# Tuning a minibinder against an aromatic-L-amino-acid decarboxylase

A lone tryptophan marked this site on aromatic-L-amino-acid decarboxylase from Clupeocephala. It belonged to a largely helical surface where nonpolar side chains mingled with arginines, next to a few loops and strands. The binder was a 63-residue miniprotein with three helices. All the complexes described here were models, and every binding outcome was a prediction drawn from them rather than a measurement.

Target sequence: MIIKSQHWQVPLGRRFRSLKMWFVFRMYGLNGLQAYIRKHVVLAKEFECLVRTDQRFEICADVVLGLVCFRLKGINKLNETLLKRINSTRKIHLVPCQLGEKFVLRFAICARTTESRHVHEAWCHISQLASELMQELPH

Starting binder: EDFLDIFDRLVEAKDEEEKRKLFEEFVEKMTYELEHNVNMDDEEVDELFEEMAEAIMDLFENQ

The predicted pose of the binder on its target:
Amino acid sequence: MIIKSQHWQVPLGRRFRSLKMWFVFRMYGLNGLQAYIRKHVVLAKEFECLVRTDQRFEICADVVLGLVCFRLKGINKLNETLLKRINSTRKIHLVPCQLGEKFVLRFAICARTTESRHVHEAWCHISQLASELMQELPH
Amino acid sequence: EDFLDIFDRLVEAKDEEEKRKLFEEFVEKMTYELEHNVNMDDEEVDELFEEMAEAIMDLFENQ
């Protein structure tokens, strides 16, 4: 009962990612990958603009692909609470991340069917929940 | 510095080795931005690439 050789070495993370995306690029061409990325960057920039119009929030990182990192101005606990409320509605799902000492919310556009209306709906939902949370805070 | 600049170079590339090198540069730049700017770990980045691959396949198969 002998363990087999490990000669099929899995590529390092970056090289493995490159091979997967290379196969997709080869099967569907440059236009497919470019269209996917362009659409999601445009939608993410739209979401970023919505966030920047609301002085209660701040953008925490440059937009990368379809990802927007933002938070309510205030303590980390405020953002932890907001995240829990947003995700508990099951309408959208945000991912927590830590940037420096800040607890940050990450909005991700991943589905090919996402449209501008979905971005606006998500923002309206987040903005409304933030308003409800802020009204509950002691003076 | 924009991801889109790499695509312009890919469109202009004439041989397969240059295309492969530019694509590897794109993946490396994208991974760096995800890890550095968004603080994603290896598993999160791998999941994102998997989701991208699936979405692109679905885009062309269900037009």
């Amino acid at each position: 009962m002998i363990i087999k050789s490990q000669h099929w070495q899995v590529p390092l993370g970056r090289r493995f990612r490159s091979l997967k995306m290379w196969f997709v690029f080869r099967m569907y061409g440059l236009n497919g990958l470019q269209a996917y990325i362009r659409k999601h960057v445009v939608l993410a920039k739209e979401f970023e603009c919505l966030v920047r119009t609301d002085q209660r929030f701040e953008i925490c990182a440059d937009v990368v692909l379809g990802l927007v990192c933002f938070r309510l101005k205030g303590i980390n606990k405020l953002n932890e609470t907001l995240l829990k409320r947003i995700n508990s509605t099951r309408k959208i799902h945000l991912v927590p991340c830590q940037l420096g000492e800040k607890f940050v919310l990450r909005f991700a556009i991943c589905a090919r069917t996402t449209e501008s209306r979905h971005v606006h709906e998500a923002w309206c939902h987040i903005s409304q929940l933030a308003s409800e949370l802020m009204q509950e805070l002691p003076h | 510095e924009d991801f889109l600049d790499i695509f312009d170079r890919l469109v202009e590339a004439k041989d397969e080795e240059e295309k492969r090198k530019l694509f590897e540069e794109f993946v490396e730049k994208m991974t760096y931005e995800l890890e550095h700017n968004v603080n994603m770990d290896d598993e999160e980045v791998d999941e994102l690439f998997e989701e991208m691959a699936e979405a692109i396949m679905d885009l062309f198969e269900n037009q």

Each mutant was made from the running best and compared with it. All substitutions were in the binder.

## 1. Phe23Thr

The Phe23Thr mutant ranked higher and became the running best. On the binder's second helix, the phenylalanine had rested against the target's Ser18, Met21, Trp22 and Phe25. Threonine gave up the serine but kept the other partners.

Nearby, binder Lys19, Phe26 and Val27 gained contacts with target Trp22, Phe25 and Met21, respectively, while binder Thr31, Asp46 and Met52 lost some packing. The smaller side chain probably let this stretch of helix settle more comfortably against the target's bulky residues.

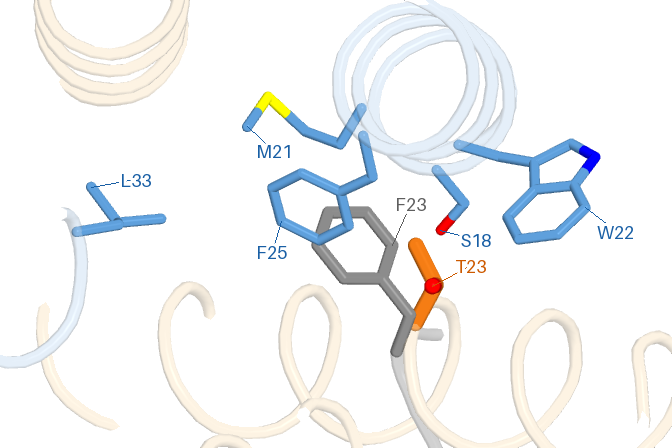
Phe23Thr beside target Ser18, Met21, Trp22, Phe25 and Leu33, with the old side chain in gray, the new one in orange and target residues in blue. Dashes in these pictures mark polar contacts in a single prediction; the description keeps to bonds found in a majority of the models.

## 2. Asp8Gln

With Asp8Gln, predicted binding was far weaker, and the mutant was dropped. Asp8, on the binder's first helix, had made a hydrogen bond to target Gln34 and a salt bridge with target Arg38. The mutant could not be placed reliably on the target. Glutamine can still form hydrogen bonds, but it is longer and uncharged, so losing the pairing with arginine was a likely cause.

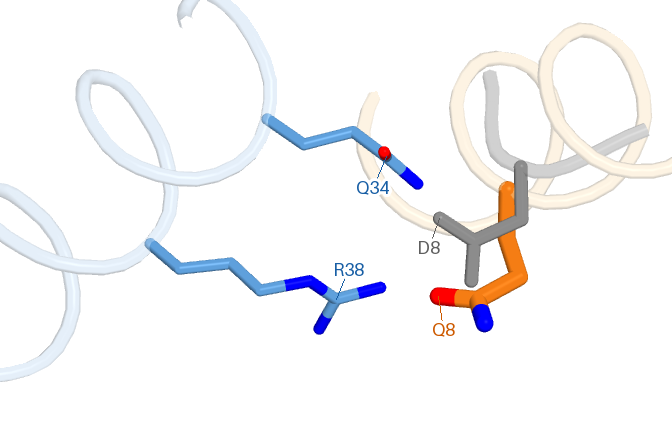
Asp8Gln near target Gln34 and Arg38, with the mutant laid onto the earlier design's pose.

## 3. Phe26Ser and Val38Asp

Together, Phe26Ser and Val38Asp ranked far lower, and neither was kept. On the second helix, binder Phe26 had touched target Phe25, while binder Val38 had nestled against target Val64, Cys69 and Arg106.

No trustworthy complex emerged. Serine removed an aromatic contact, and aspartate put a charge beside nonpolar groups, a cost the nearby arginine might not have repaid. Either change could have been responsible.

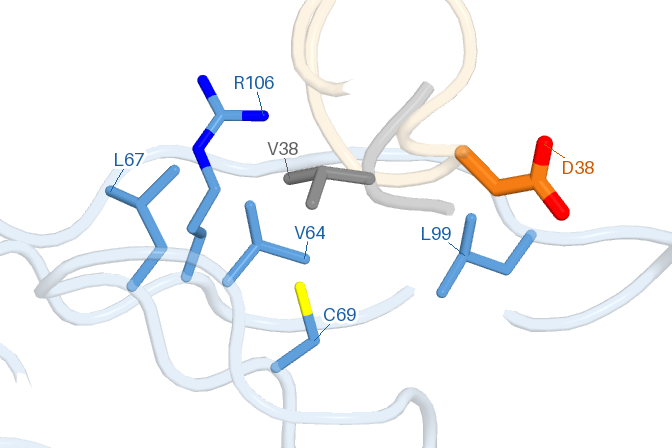
Val38Asp among target Val64, Leu67, Cys69, Leu99 and Arg106, with the mutant laid onto the earlier design's pose.

## 4. Val27Gln and Met57His

The combination of Val27Gln and Met57His was computed to be highly unfavorable and was set aside. Binder Val27, midway along the second helix, had fitted against target Arg17, Ser18 and Met21. Binder Met57, on the third helix, had leaned on target Tyr28.

The mutant's position on the target was uncertain. Glutamine may have been too long and polar for the valine's space, and histidine lacks methionine's flexibility, but their effects could not be separated.

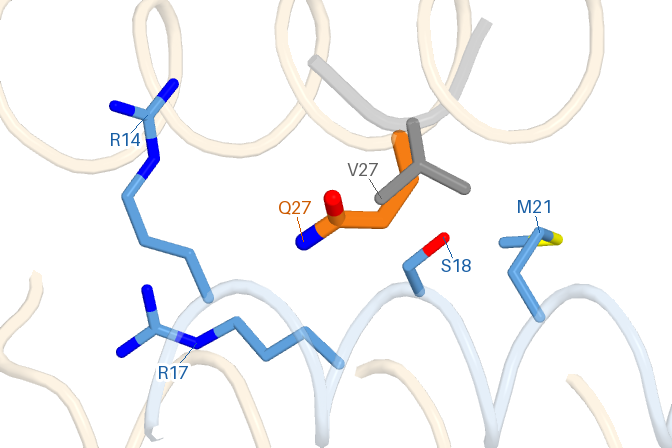
Val27Gln with target Arg14, Arg17, Ser18 and Met21.

## 5. Thr23Tyr

After Thr23Tyr, the modelled interaction got much weaker, so threonine stayed. Its contacts with target Met21, Trp22 and Phe25 gave way to a model with no dependable binding arrangement.

Phenylalanine had fitted here, though it ranked below threonine. The series suggested limited room: a ring was already a burden, and tyrosine's extra hydroxyl may have clashed or been buried without a partner.

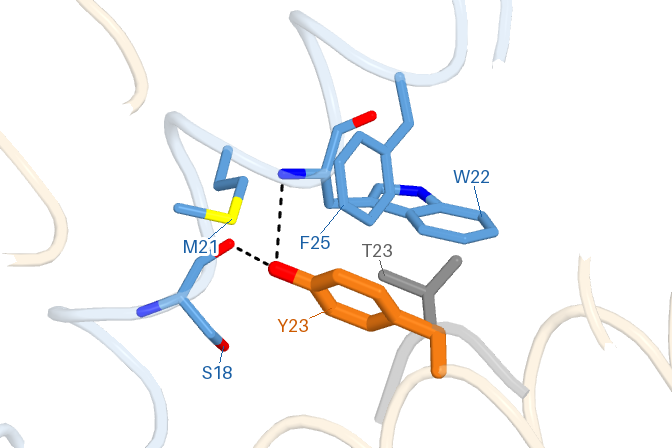
Thr23Tyr with target Ser18, Met21, Trp22 and Phe25.

## 6. Asp42Glu

Asp42Glu ranked lower and was not retained. At the start of the binder's third helix, Asp42 had formed salt bridges with target Arg14 and Arg17, plus a backbone hydrogen bond to Arg17. Glutamate only grazed target Gly13 and Arg17.

Binder Thr31 gained a hydrogen bond to target Arg17, and binder Leu59 reached target Arg112, but these evidently did not compensate. Since the charge was unchanged, the extra methylene probably moved the carboxylate out of register with the arginines.

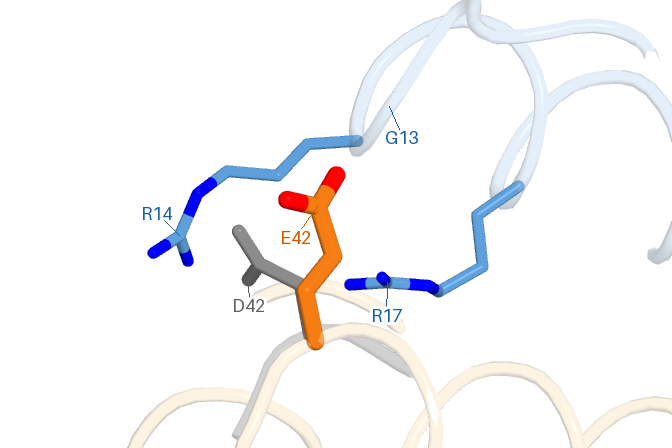
Asp42Glu with target Gly13, Arg14 and Arg17.

## 7. Glu16Leu and Arg20Lys

For Glu16Leu with Arg20Lys, predicted binding was much weaker, and both were discarded. Early in the second helix, binder Glu16 had made only light contact with target Trp22 and Arg26, while binder Arg20 lay against Trp22.

The model found no convincing way to dock this mutant. Leucine removed a negative charge near an arginine, and lysine lacks the flat guanidinium group that can stack on a tryptophan. Both were plausible costs, though neither was tested alone.

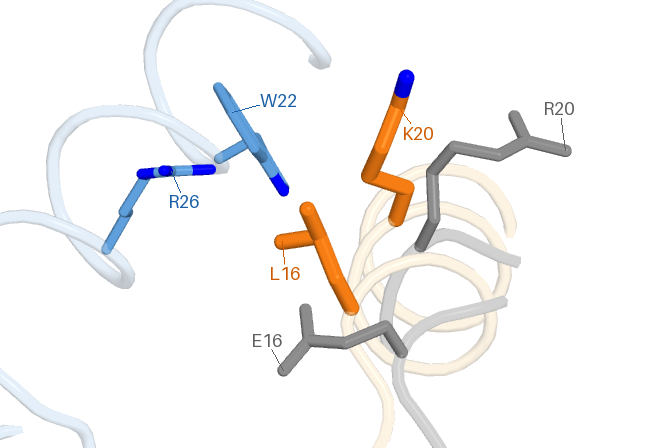
Glu16Leu and Arg20Lys with target Trp22 and Arg26.

## 8. Phe7Ile

Phe7Ile left the ranking about the same, and the running best kept its phenylalanine. That first-helix ring had contacted target Leu30, Leu33 and Gln34, whereas isoleucine reached only Leu33 and Gln34. Elsewhere, binder Leu59 picked up target Arg112, and binder Phe26 lost target Phe25. A somewhat smaller hydrophobic side chain apparently covered this patch well enough.

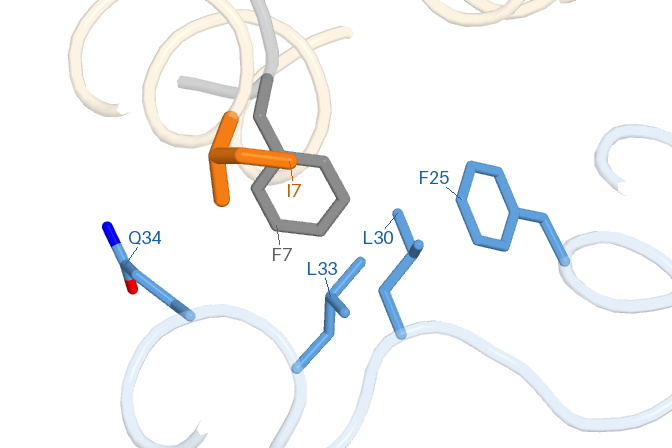
Phe7Ile with target Phe25, Leu30, Leu33 and Gln34.

## 9. Val45Phe

The Val45Phe substitution was computed to be very unfavorable and went no further. Binder Val45, on the third helix, had sat against target Arg17, and with phenylalanine the placement of the binder became unreliable. The ring may have crowded that arginine, which also paired with binder Asp42.

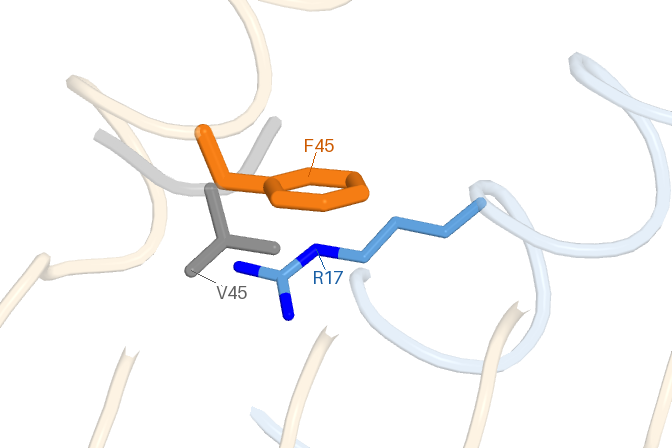
Val45Phe beside target Arg17.

## 10. Val45Ile and Phe60Glu

With Val45Ile and Phe60Glu, predicted binding was essentially unchanged, and neither was adopted. Binder Ile45 met target Arg17 as valine had, which suggested room for a modest, branched side chain where a ring had fared badly.

Near the end of the third helix, binder Glu60 still touched target Tyr28, as phenylalanine had. That position seemed tolerant, although opposing effects of the two substitutions could have cancelled.

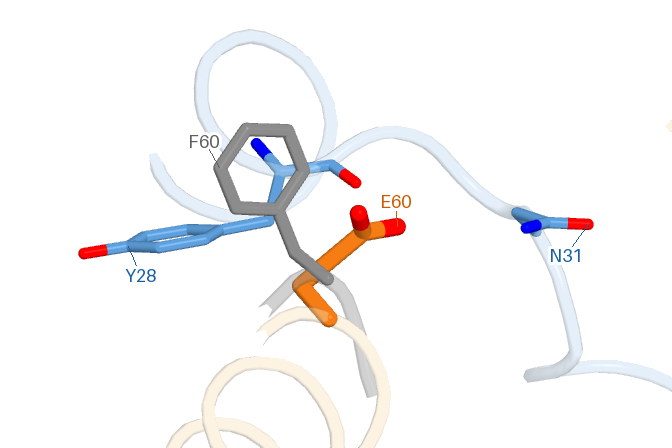
Phe60Glu with target Tyr28 and Asn31.

## 11. Phe3Lys

Phe3Lys ranked far below the running best and was rejected. Near the start of the binder's first helix, Phe3 had covered Val64 and Leu65 in a target loop. The lysine mutant yielded no credible bound structure. A flexible, charged side chain was probably a poor replacement for a broad ring against these aliphatic residues.

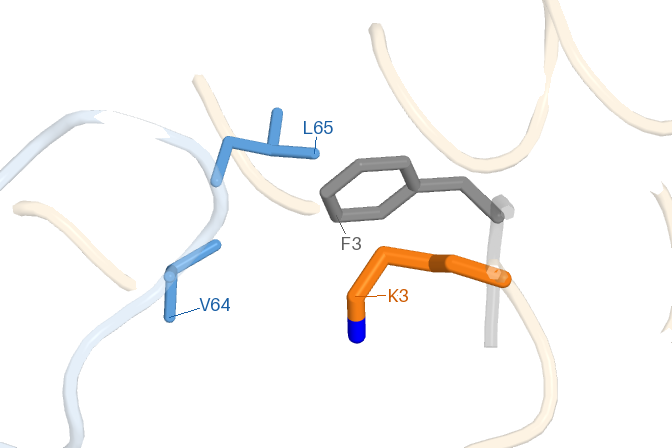
Phe3Lys with target Val64 and Leu65.

## 12. Phe7Trp

The modelled interaction got far weaker with Phe7Trp, so phenylalanine remained. It had lain against target Leu30, Leu33 and Gln34, but the tryptophan mutant had no well-defined place on the target. Because isoleucine had been tolerated, the likely problem was size, with the fused rings exceeding the available space.

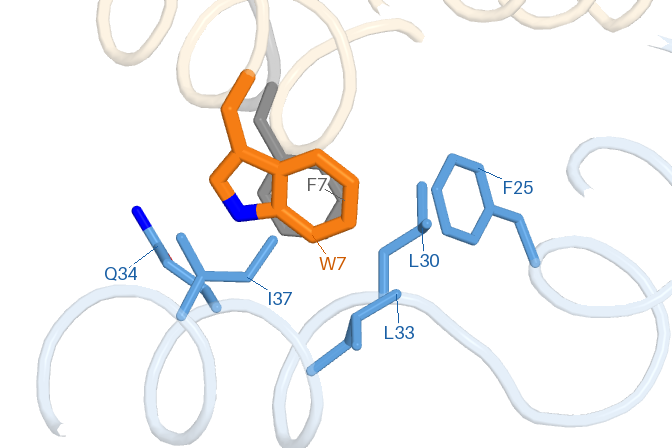
Phe7Trp with target Phe25, Leu30, Leu33, Gln34 and Ile37.

## 13. Ile56Ala

Ile56Ala ranked far higher and became the running best. On the binder's third helix, the isoleucine had pressed against target Val24, Phe25 and Leu33. Alanine merely brushed target Val24, Tyr28 and Leu33.

Other binder residues gained partners: Phe7 reached target Phe25, Leu48 reached target Leu65, and Met52 reached target Leu33. Binder Asn39 lost its packing with target Leu99. The isoleucine may have acted as a wedge, so that trimming it let the surrounding hydrophobic surfaces close together.

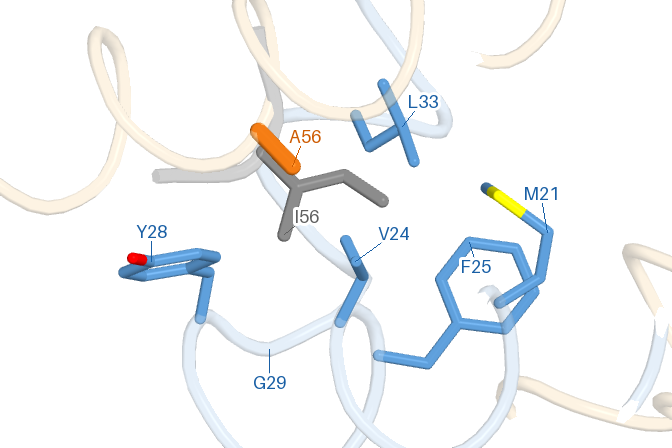
Ile56Ala with target Met21, Val24, Phe25, Tyr28, Gly29 and Leu33.

## 14. Met52Gln

Predicted binding was weaker with Met52Gln, and methionine was retained. From the third helix, binder Met52 had reached in among target Met21, Leu33 and Ile37. Glutamine made only glancing contact with these and with target Tyr36. The side chains are similar in length, so the polar amide's poor match to this greasy patch was the likely explanation.

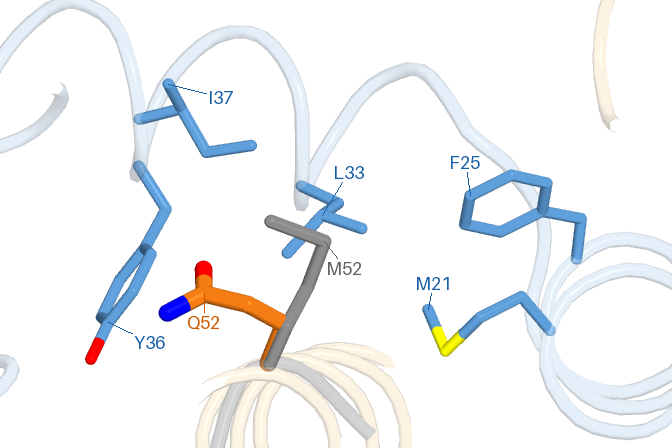
Met52Gln with target Met21, Phe25, Leu33, Tyr36 and Ile37.

## 15. Phe3Tyr and Met30Leu

With Phe3Tyr and Met30Leu, the modelled interaction got stronger, and both entered the running best. Binder Tyr3 preserved the ring's contacts with target Val64 and Leu65 and added a hydrogen bond to the Leu65 backbone. On the second helix, binder Leu30 touched target Leu65 as methionine had. Binder Leu4 also gained a contact with target Val41.

The new hydrogen bond was an attractive explanation, since it added a polar anchor while keeping the nonpolar cover. However, leucine could also have improved the fit, and neither substitution was made alone.

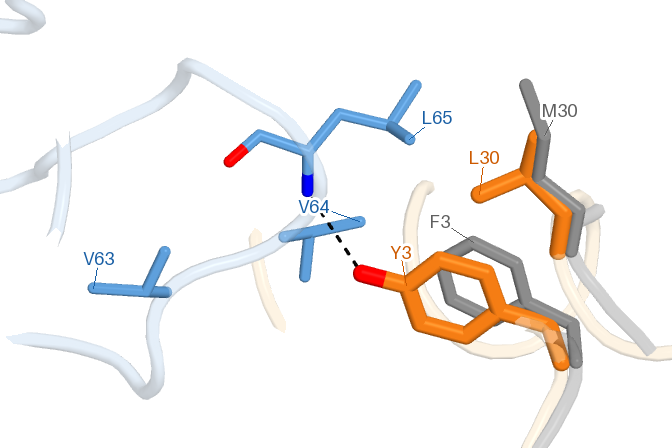
Phe3Tyr and Met30Leu with target Val63, Val64 and Leu65.

## 16. Met57Arg

Met57Arg made no real difference to the ranking and was not carried forward. Arginine lay against target Tyr28 just as methionine had, while binder Leu4 lost contact with target Arg38. Either long, flexible side chain could apparently supply a surface for the tyrosine ring.

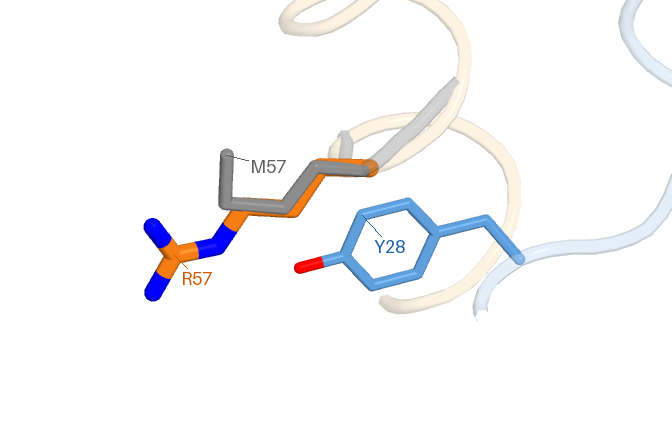
Met57Arg beside target Tyr28.

## 17. Glu16Asp

Glu16Asp was computed to be roughly neutral, so glutamate stayed. In the running best, binder Glu16 now rested against target Trp22 and formed a salt bridge with target Arg26. Aspartate preserved both interactions, although binder Leu4 again lost target Arg38. Unlike binder position 42, this position seemed to accept either length of acid.

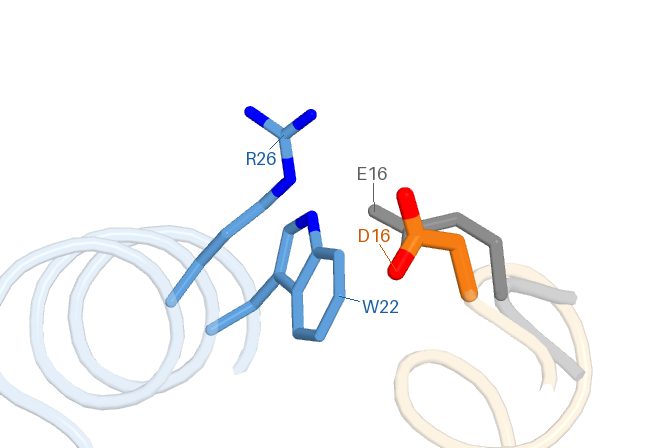
Glu16Asp with target Trp22 and Arg26.

## The resulting design

The overall best came from mutant 15 and carried Phe3Tyr, Phe23Thr, Met30Leu and Ile56Ala. It ranked far higher than the starting binder, and its interface was predicted with confidence.

Final binder: EDYLDIFDRLVEAKDEEEKRKLTEEFVEKLTYELEHNVNMDDEEVDELFEEMAEAAMDLFENQ

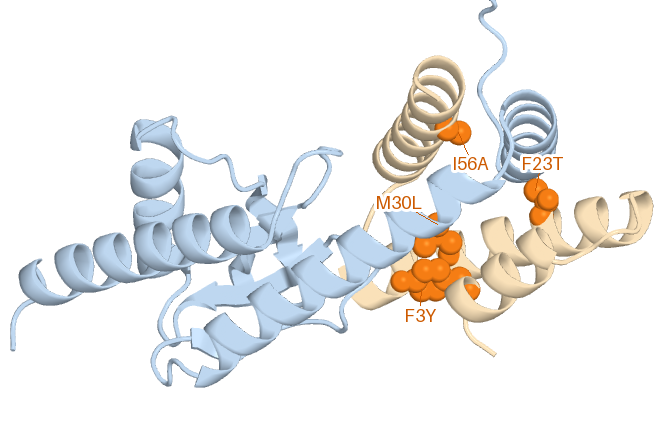
The whole final complex, with the target in pale blue, the binder in pale orange and side chains that differ from the start as orange spheres.

## What this target wanted from a binder

The predictions favored close but uncrowded hydrophobic contact with target Met21, Phe25, Leu30, Leu33 and Ile37. On the binder, that meant methionine over glutamine at 52, phenylalanine or isoleucine at 7, and small residues at 23 and 56, namely threonine and alanine. The target's Val64 and Leu65 loop was best served by an aromatic residue at binder position 3, with tyrosine there and leucine at 30 favored as a pair.

Around that core, the models favored acids facing the target's arginines: binder Asp8 at target Arg38, and binder Asp42 at target Arg14 and Arg17. Either acid suited binder position 16 opposite target Arg26. Binder positions 57 and 60, beside target Tyr28, appeared more permissive.

The changes to avoid, by these predictions, were excess bulk at binder positions 7, 23, 45 and 56, lysine at 3, a neutral amide at 8 and a longer acid at 42. Paired substitutions also suggested, less firmly, keeping binder positions 26, 27 and 38 nonpolar and leaving binder Arg20 against the target's tryptophan.